The target is a putative thioesterase domain-containing protein from Oceanospirillales, and the sequence used may represent just one domain.

Target sequence: MLRAMEVDYRLYDGKQLQLTCPLSPNINDKGTFFGGSMSALTTICGWTMTSLKALEAGVNCDAVIAEQNLQFLTPARSELTAICECTTPETFTSCLQAGRRARLDLTVSLHSDGECVANFSGRYVAIPT

Starting nanobody, numbered sequentially like the target: QVQLVESGGGLVQAGGSLRLSCAASGNINGKIATGWYRQTPGSQRELVATIVEFPGLEAGNTNYVDSVKGRFTISGDNAKNTVYLQMSSLKPEDTAVYYCNLDLFDIEDMEVYDYWGQGTQVTVSS

Predicted complex (target, then binder):
């Protein structure tokens, strides 16, 4: 993925993560968000949440995605906001602190102009380094 | 290159207070999460507190290990690229080497770069 997406943090409060991505560098010929950028933003959002939860468990990890599903609902014509909420499962923390891989199943919704434009689900694995 | 400079450790009586500082320099643009860890001989480093701060926002999200909740406070000063650990009501079991850790999340490449300070000794006498 090229760094041209301009992904940025909007919010993280320990439970909810929001990332943003501007339209301009991610626009297609029809004036809407490029579907590849929408997919990348949701993947990045889940990866970021997994990495934050591993850091909060006190374990440096690599995070990888094992499975994903993305449903496009409607074209997006402005800045995207990716929203992910997660309460850390106790097993995630205990597995990592025992030096084992830990799974985290996450959902991410994409919003544009207050409207949900896509839904994502992903299975992430945190791997202690 | 990122460099971390720690200060504020020392010897203190039980019930006392110390303030640890971790000043970061170098290219730390963007995605910053900072933590304090501690280690006693024969044990692995354990997390004490973390703060996730975004450039330009005044408040960060903080997280603490249960044994220090209500006694320790992590905070940041983005203008100085410095993170503090205010330690109050210190107990002998808080005696350890305290390490500052900085994680740079390169979220577009999905990479984490981590940096460690040299450690500072905190000793709490009874």
């Amino acid at each position: 993925m090229l760094r041209a997406m301009e992904v940025d943090y909007r919010l993280y409060d320990g439970k909810q993560l929001q990332l943003t991505c501007p339209l301009s560098p991610n626009i297609n010929d029809k004036g809407t968000f490029f579907g590849g950028s929408m997919s990348a933003l949701t993947t990045i959002c889940g990866w970021t949440m997994t990495s934050l939860k591993a850091l909060e468990a006190g374990v440096n990890c690599d995070a990888v995605i094992a499975e994903q599903n993305l449903q496009f609902l409607t074209p997006a014509r402005s800045e995207l906001t990716a929203i992910c909420e997660c309460t850390t499962p106790e097993t995630f923390t205990s597995c990592l602190q025992a030096g084992r891989r830990a799974r985290l199943d996450l959902t991410v919704s994409l919003h544009s102009d207050g409207e949900c434009v896509a839904n994502f689900s992903g299975r992430y694995v945190a791997i202690p380094t | 290159q990122v460099q971390l400079v720690e200060s504020g450790g020392g010897l203190v009586q039980a019930g006392g207070s110390l303030r640890l500082s971790c000043a970061a320099s170098g290219n730390i643009n963007g995605k910053i999460a900072t933590g304090w860890y501690r280690q006693t001989p024969g044990s692995q480093r354990e997390l004490v507190a973390t703060i996730v701060e975004f450039p330009g926002l005044e408040a960060g999200n903080t997280n603490y290990v249960d044994s220090v909740k209500g006694r320790f406070t992590i905070s940041g000063d983005n203008a100085k690229n410095t993170v503090y650990l205010q330690m109050s009501s210190l107990k002998p079991e808080d005696t350890a080497v305290y390490y500052c850790n900085l994680d740079l999340f390169d979220i577009e490449d999905m990479e984490v770069y981590d940096y460690w300070g040299q450690g500072t000794q905190v000793t709490v006498s009874s």

The site combined an N-terminal loop and strand, including Val7, Tyr9 and Tyr12, with a largely hydrophobic helical face bearing Ile44, Trp47, Leu52 and Leu55. Asn60 lay in the loop beyond. All three binder CDRs and some framework residues met this surface. Every structure and outcome described here was computed, and none was measured in an assay.

## Positions 107 and 112

The first variant had valine in place of Ile107 and isoleucine in place of Val112, and predicted binding was much weaker. In CDR3, Ile107 had nestled among the target's Val7, Tyr9, Ile44 and Trp47, while Val112 rested on Trp47. The variant could not be placed reliably, so its contacts were unknown and neither substitution could be singled out.

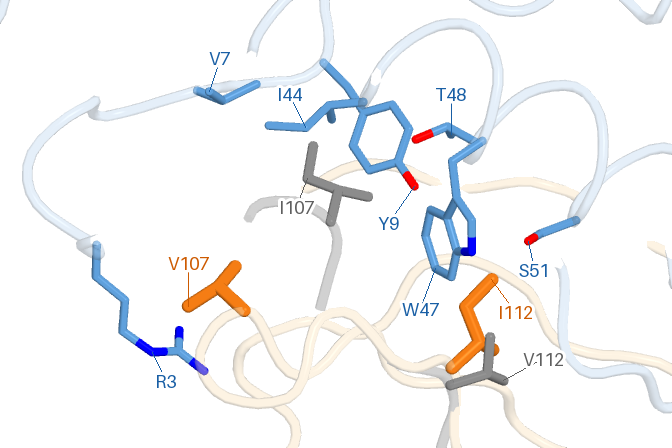
Val107 and Ile112, overlaid on the earlier pose near target Tyr9 and Trp47, with old side chains gray, new ones orange and target residues blue. The close-ups each come from a single predicted structure, whose polar contacts are dashed; the description keeps to bonds found in a majority of the models.

## Position 105

Isoleucine in place of Phe105 was predicted to be very harmful. The CDR3 ring had lain against the target's Ser51 and Leu52. No dependable pose emerged, but the loss suggested that hydrophobicity alone could not replace a broad, flat side chain.

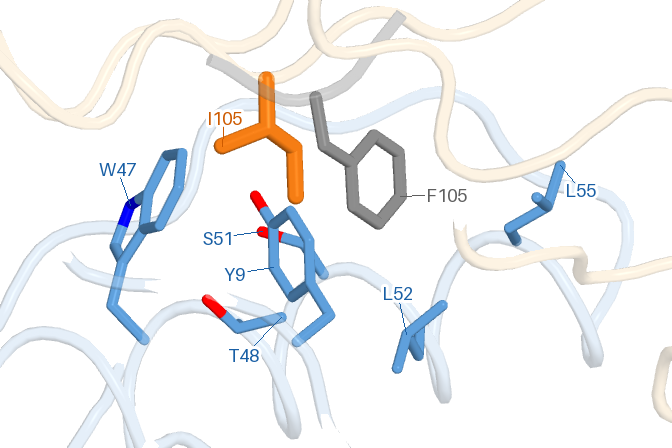
Isoleucine in place of Phe105, beside target Ser51 and Leu52.

## Positions 106 and 107

With asparagine in place of Asp106 and leucine in place of Ile107, the design came out far behind in the prediction. Asp106 had only grazed the target's Trp47, whereas Ile107 occupied the hydrophobic pocket beside it. Without a trustworthy pose, the cause remained open.

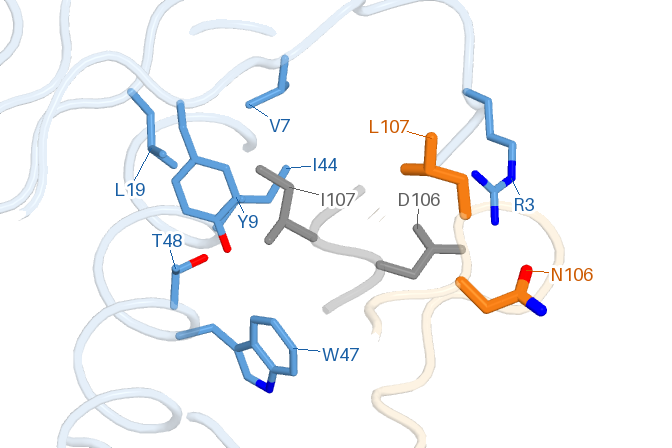
Asn106 and Leu107, overlaid on the earlier pose near target Tyr9, Ile44 and Trp47.

## Position 105 again

Arginine in place of Phe105 made the modelled interaction much weaker and left the pose uncertain. A flexible, charged side chain was presumably a poor substitute for the ring against the target's uncharged Ser51 and Leu52.

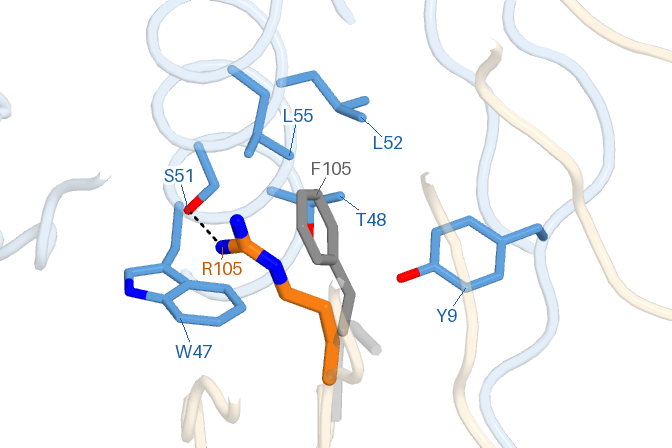
Arginine in place of Phe105, beside target Ser51 and Leu52.

## Positions 54 and 57

A variant with glycine in place of Phe54 and glutamine in place of Leu57 was expected to be a far weaker binder. In CDR2, Phe54 had covered the target's Tyr9, Leu11 and Tyr12, while Leu57 merely brushed Arg10. Losing the ring was a plausible cause, though the substitutions came together and gave no reliable pose.

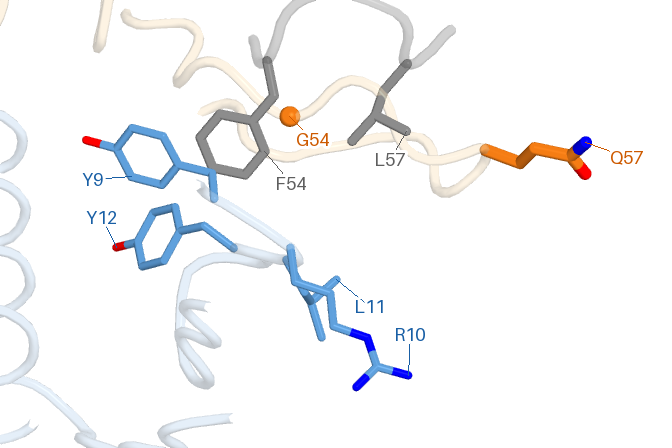
Gly54 and Gln57, overlaid on the earlier pose along target Tyr9 to Tyr12.

## Positions 50 and 107

Serine in place of Thr50, with valine in place of Ile107, was predicted to be very harmful. Each removed a methyl group, from a residue touching the target's Leu55 and from the pocket residue, respectively. The pose was again uncertain. Both valine variants had now fared badly, hinting that the pocket needed more bulk, though valine was never tested alone.

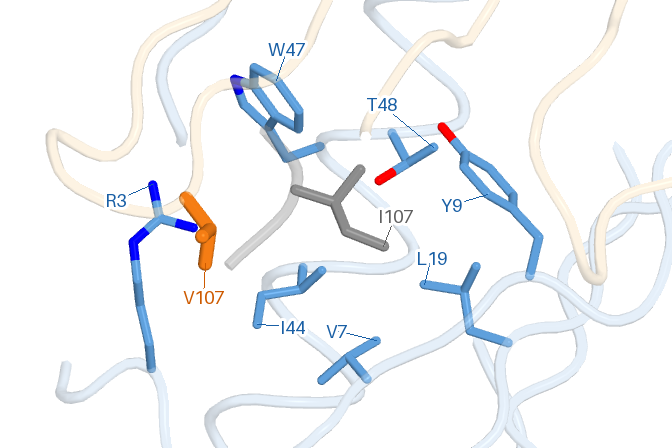
Val107, overlaid on the earlier pose among target Val7, Tyr9, Ile44 and Trp47.

## Positions 107 and 114

With leucine in place of Ile107 and serine in place of Asp114, predicted binding was much stronger, and this variant became the running best. Leu107 kept the target's Tyr9 and Ile44, and touched Thr48 instead of Val7 and Trp47. Ser114 gave up the aspartate's hydrogen bond to target Asn60, while CDR2 gained contacts with Tyr9, Arg10 and Leu17.

Leucine may have fitted the pocket better, or removing a charge may have helped. Since leucine had fared badly alongside Asn106, it could not take the credit alone.

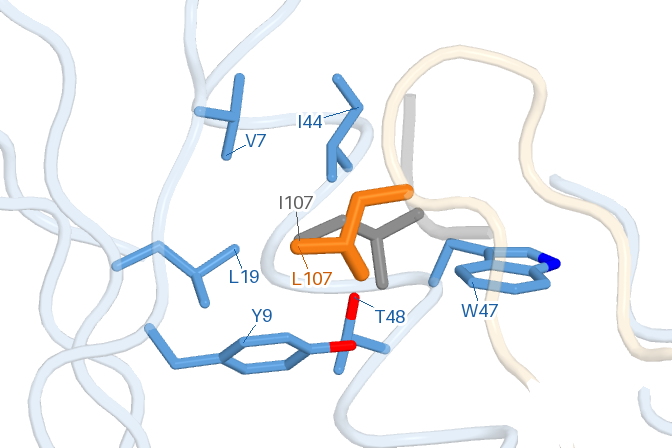
Leucine in place of Ile107, among target Tyr9, Ile44 and Thr48.

## Positions 32 and 33

Leucine in place of Ile32 and methionine in place of Ala33 came out ahead in the prediction, and both joined the running best. In CDR1, Leu32 retained the target's Tyr9 and added Leu52. Where alanine had reached only Leu55, Met33 also met Leu52 and Glu56. Together they probably covered the helix more fully, although the binder's Thr50 lost Leu55.

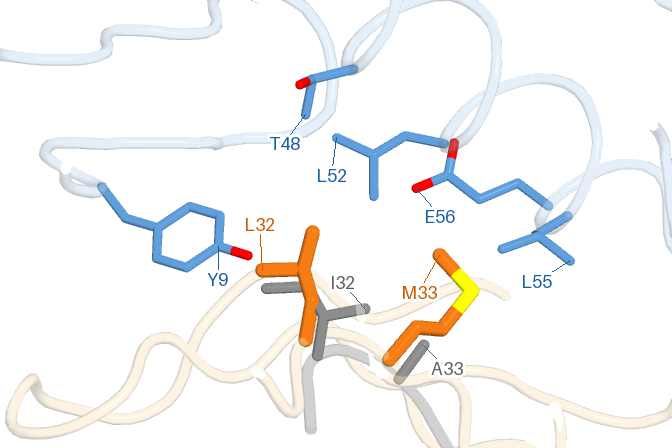
Leu32 and Met33, facing target Tyr9, Leu52, Leu55 and Glu56.

## Position 105 revisited

Methionine in place of Phe105 made the modelled interaction much weaker. In the running best, the ring spanned the target's Trp47, Thr48, Ser51, Leu52 and Leu55. Methionine missed Ser51 and Leu55, and the binder's Leu107 lost Ile44. As with isoleucine and arginine, the likely shortcoming was the lack of a broad aromatic face.

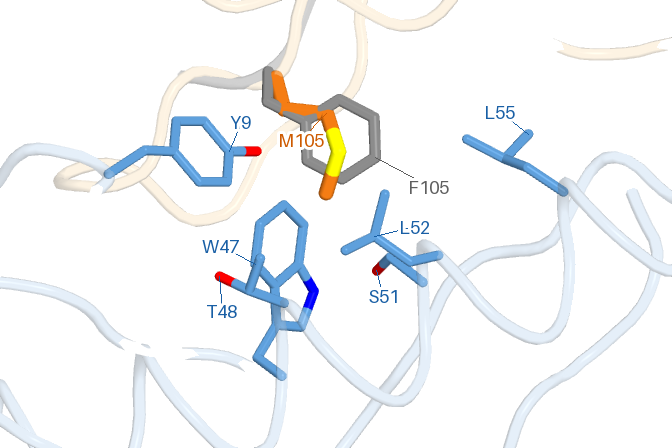
Methionine in place of Phe105, against target Trp47, Thr48 and Leu52.

## Position 103

The variant with asparagine in place of Asp103 was expected to be a stronger binder and became the running best. Both residues touched the target's Leu55, so the neutral amide may simply have been easier to bury beside a hydrophobic group. Elsewhere, binder Ser114 gained a hydrogen bond to Asn60, and binder Asn61 traded one with Glu56 for one with the backbone of Asp13.

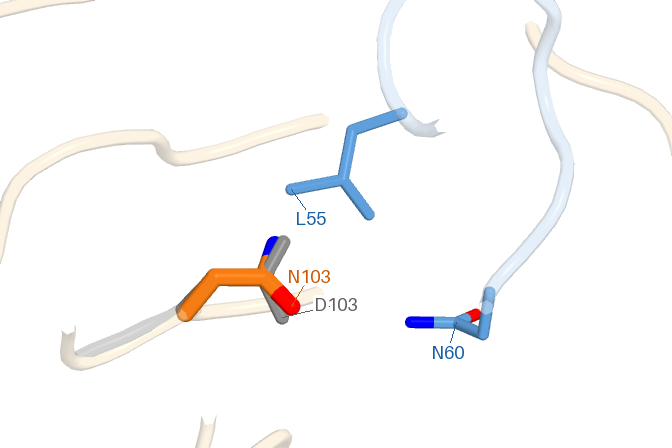
Asparagine in place of Asp103, near target Leu55 and Asn60.

## Positions 54 and 107

Arginine in place of Phe54, together with tryptophan in place of Leu107, fell far behind in the prediction. Phe54 had lain along the target's Tyr9, Arg10 and Leu11, but arginine scarcely reached Tyr9. Trp107 touched more of the target, including Asp8 and Leu19, and hydrogen-bonded to Thr48. However, the pose shifted, and binder Glu108 lost its contacts with Ala4 and Met5. Either the missing phenyl ring or a crowded pocket could have been responsible.

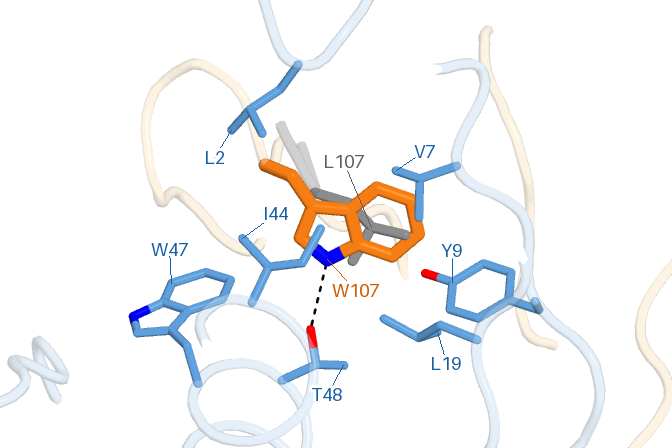
Tryptophan in place of Leu107, among target Val7, Tyr9, Leu19, Trp47 and Thr48.

## Position 114

Glutamine in place of Ser114 was predicted to be harmless, but offered no clear gain and was not kept. It preserved the hydrogen bond to the target's Asn60 and also leaned against that residue. Either neutral polar side chain apparently sufficed.

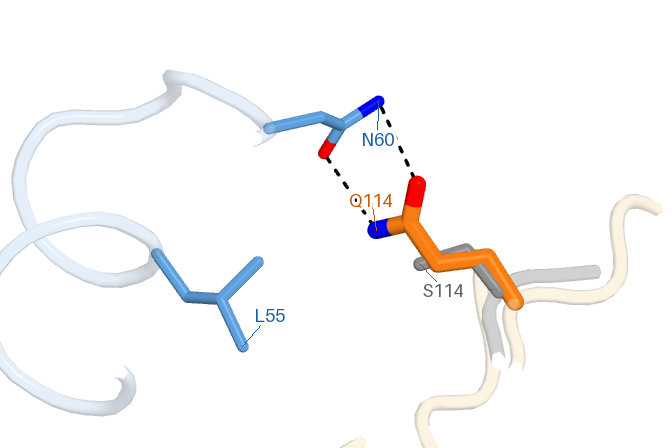
Glutamine in place of Ser114, near target Leu55 and Asn60.

## Position 111

With tyrosine in place of Glu111, predicted binding was essentially unchanged, and the running best stood. Both side chains only skimmed the target's Trp47, suggesting a peripheral position. A new hydrogen bond from binder Asn103 to target Asn60 brought no evident benefit.

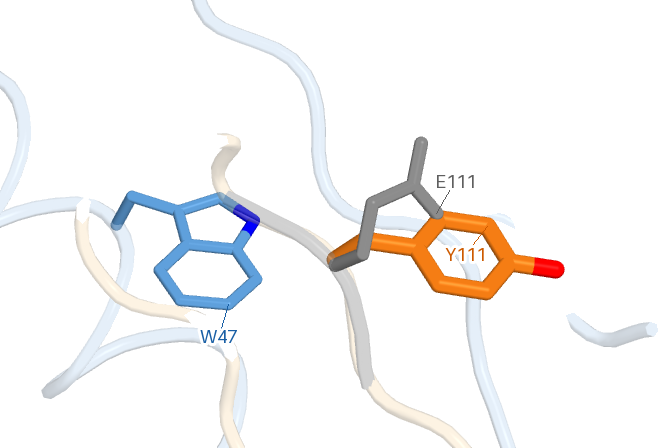
Tyrosine in place of Glu111, beside target Trp47.

## Positions 32 and 103

Isoleucine in place of Leu32 and glycine in place of Asn103 made the modelled interaction much weaker. Ile32 kept the target's Tyr9 but lost Leu52, and Gly103 hardly reached Leu55, which asparagine had lain against. Thinner coverage of the helix, or a more flexible CDR3, may have outweighed new contacts elsewhere. The separate effects were unresolved.

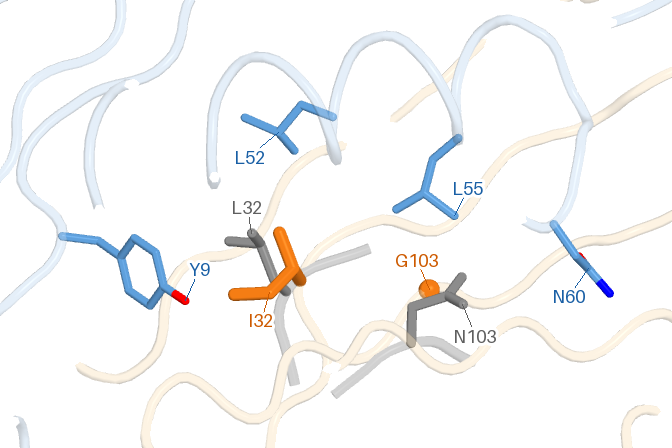
Ile32 and Gly103, near target Tyr9, Leu52 and Leu55.

## Positions 57 and 107

A variant with isoleucine in place of Leu57 and serine in place of Leu107 was expected to be a much weaker binder. Position 57 stayed at the fringe of the target's strand. Ser107 hydrogen-bonded to Tyr9 but gave up leucine's nonpolar contacts with Val7, Tyr9, Ile44 and Thr48, and binder Glu111 came near the like charge of target Asp62. An underfilled pocket was the likeliest explanation, although serine was not tested alone.

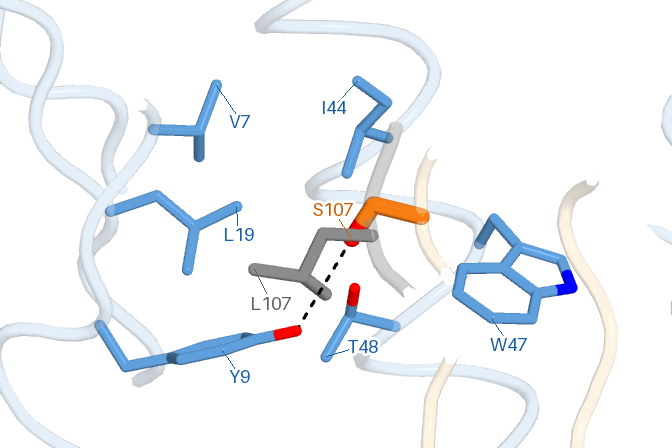
Serine in place of Leu107, among target Val7, Tyr9, Ile44 and Thr48.

## What the predictions favored

The best design overall carried Leu32, Met33, Asn103, Leu107 and Ser114. It had a confidently modelled interface and was predicted to bind much more strongly than the starting nanobody.

Final sequence: QVQLVESGGGLVQAGGSLRLSCAASGNINGKLMTGWYRQTPGSQRELVATIVEFPGLEAGNTNYVDSVKGRFTISGDNAKNTVYLQMSSLKPEDTAVYYCNLNLFDLEDMEVYSYWGQGTQVTVSS

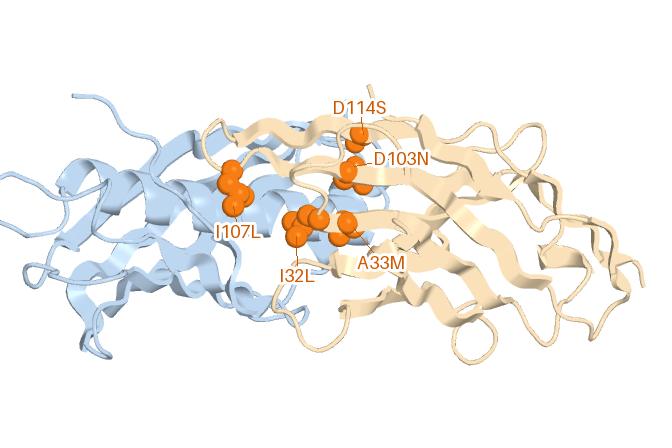
The final complex, with the target pale blue, the binder pale orange and side chains that differ from the start as orange spheres.

The predictions favored well-fitted hydrophobic coverage of the target's helix and neighboring strand. The clearest requirement was the binder's Phe105, lying across the helix from Trp47 to Leu55. Paired substitutions also pointed to a medium-sized aliphatic residue at binder position 107, between target Tyr9 and Ile44, to phenylalanine at 54 along the strand, and to leucine and methionine at 32 and 33 over target Leu52.

Among polar positions, neutral asparagine was preferred at 103, beside target Leu55. Serine or glutamine served at 114, opposite target Asn60, and position 111 accepted tyrosine as readily as glutamate.

The predictions argued against replacing Phe105 with an aliphatic or charged residue. With less certainty, they also disfavored removing the ring at 54, using glycine at 103, or putting a small, polar or very bulky side chain at 107.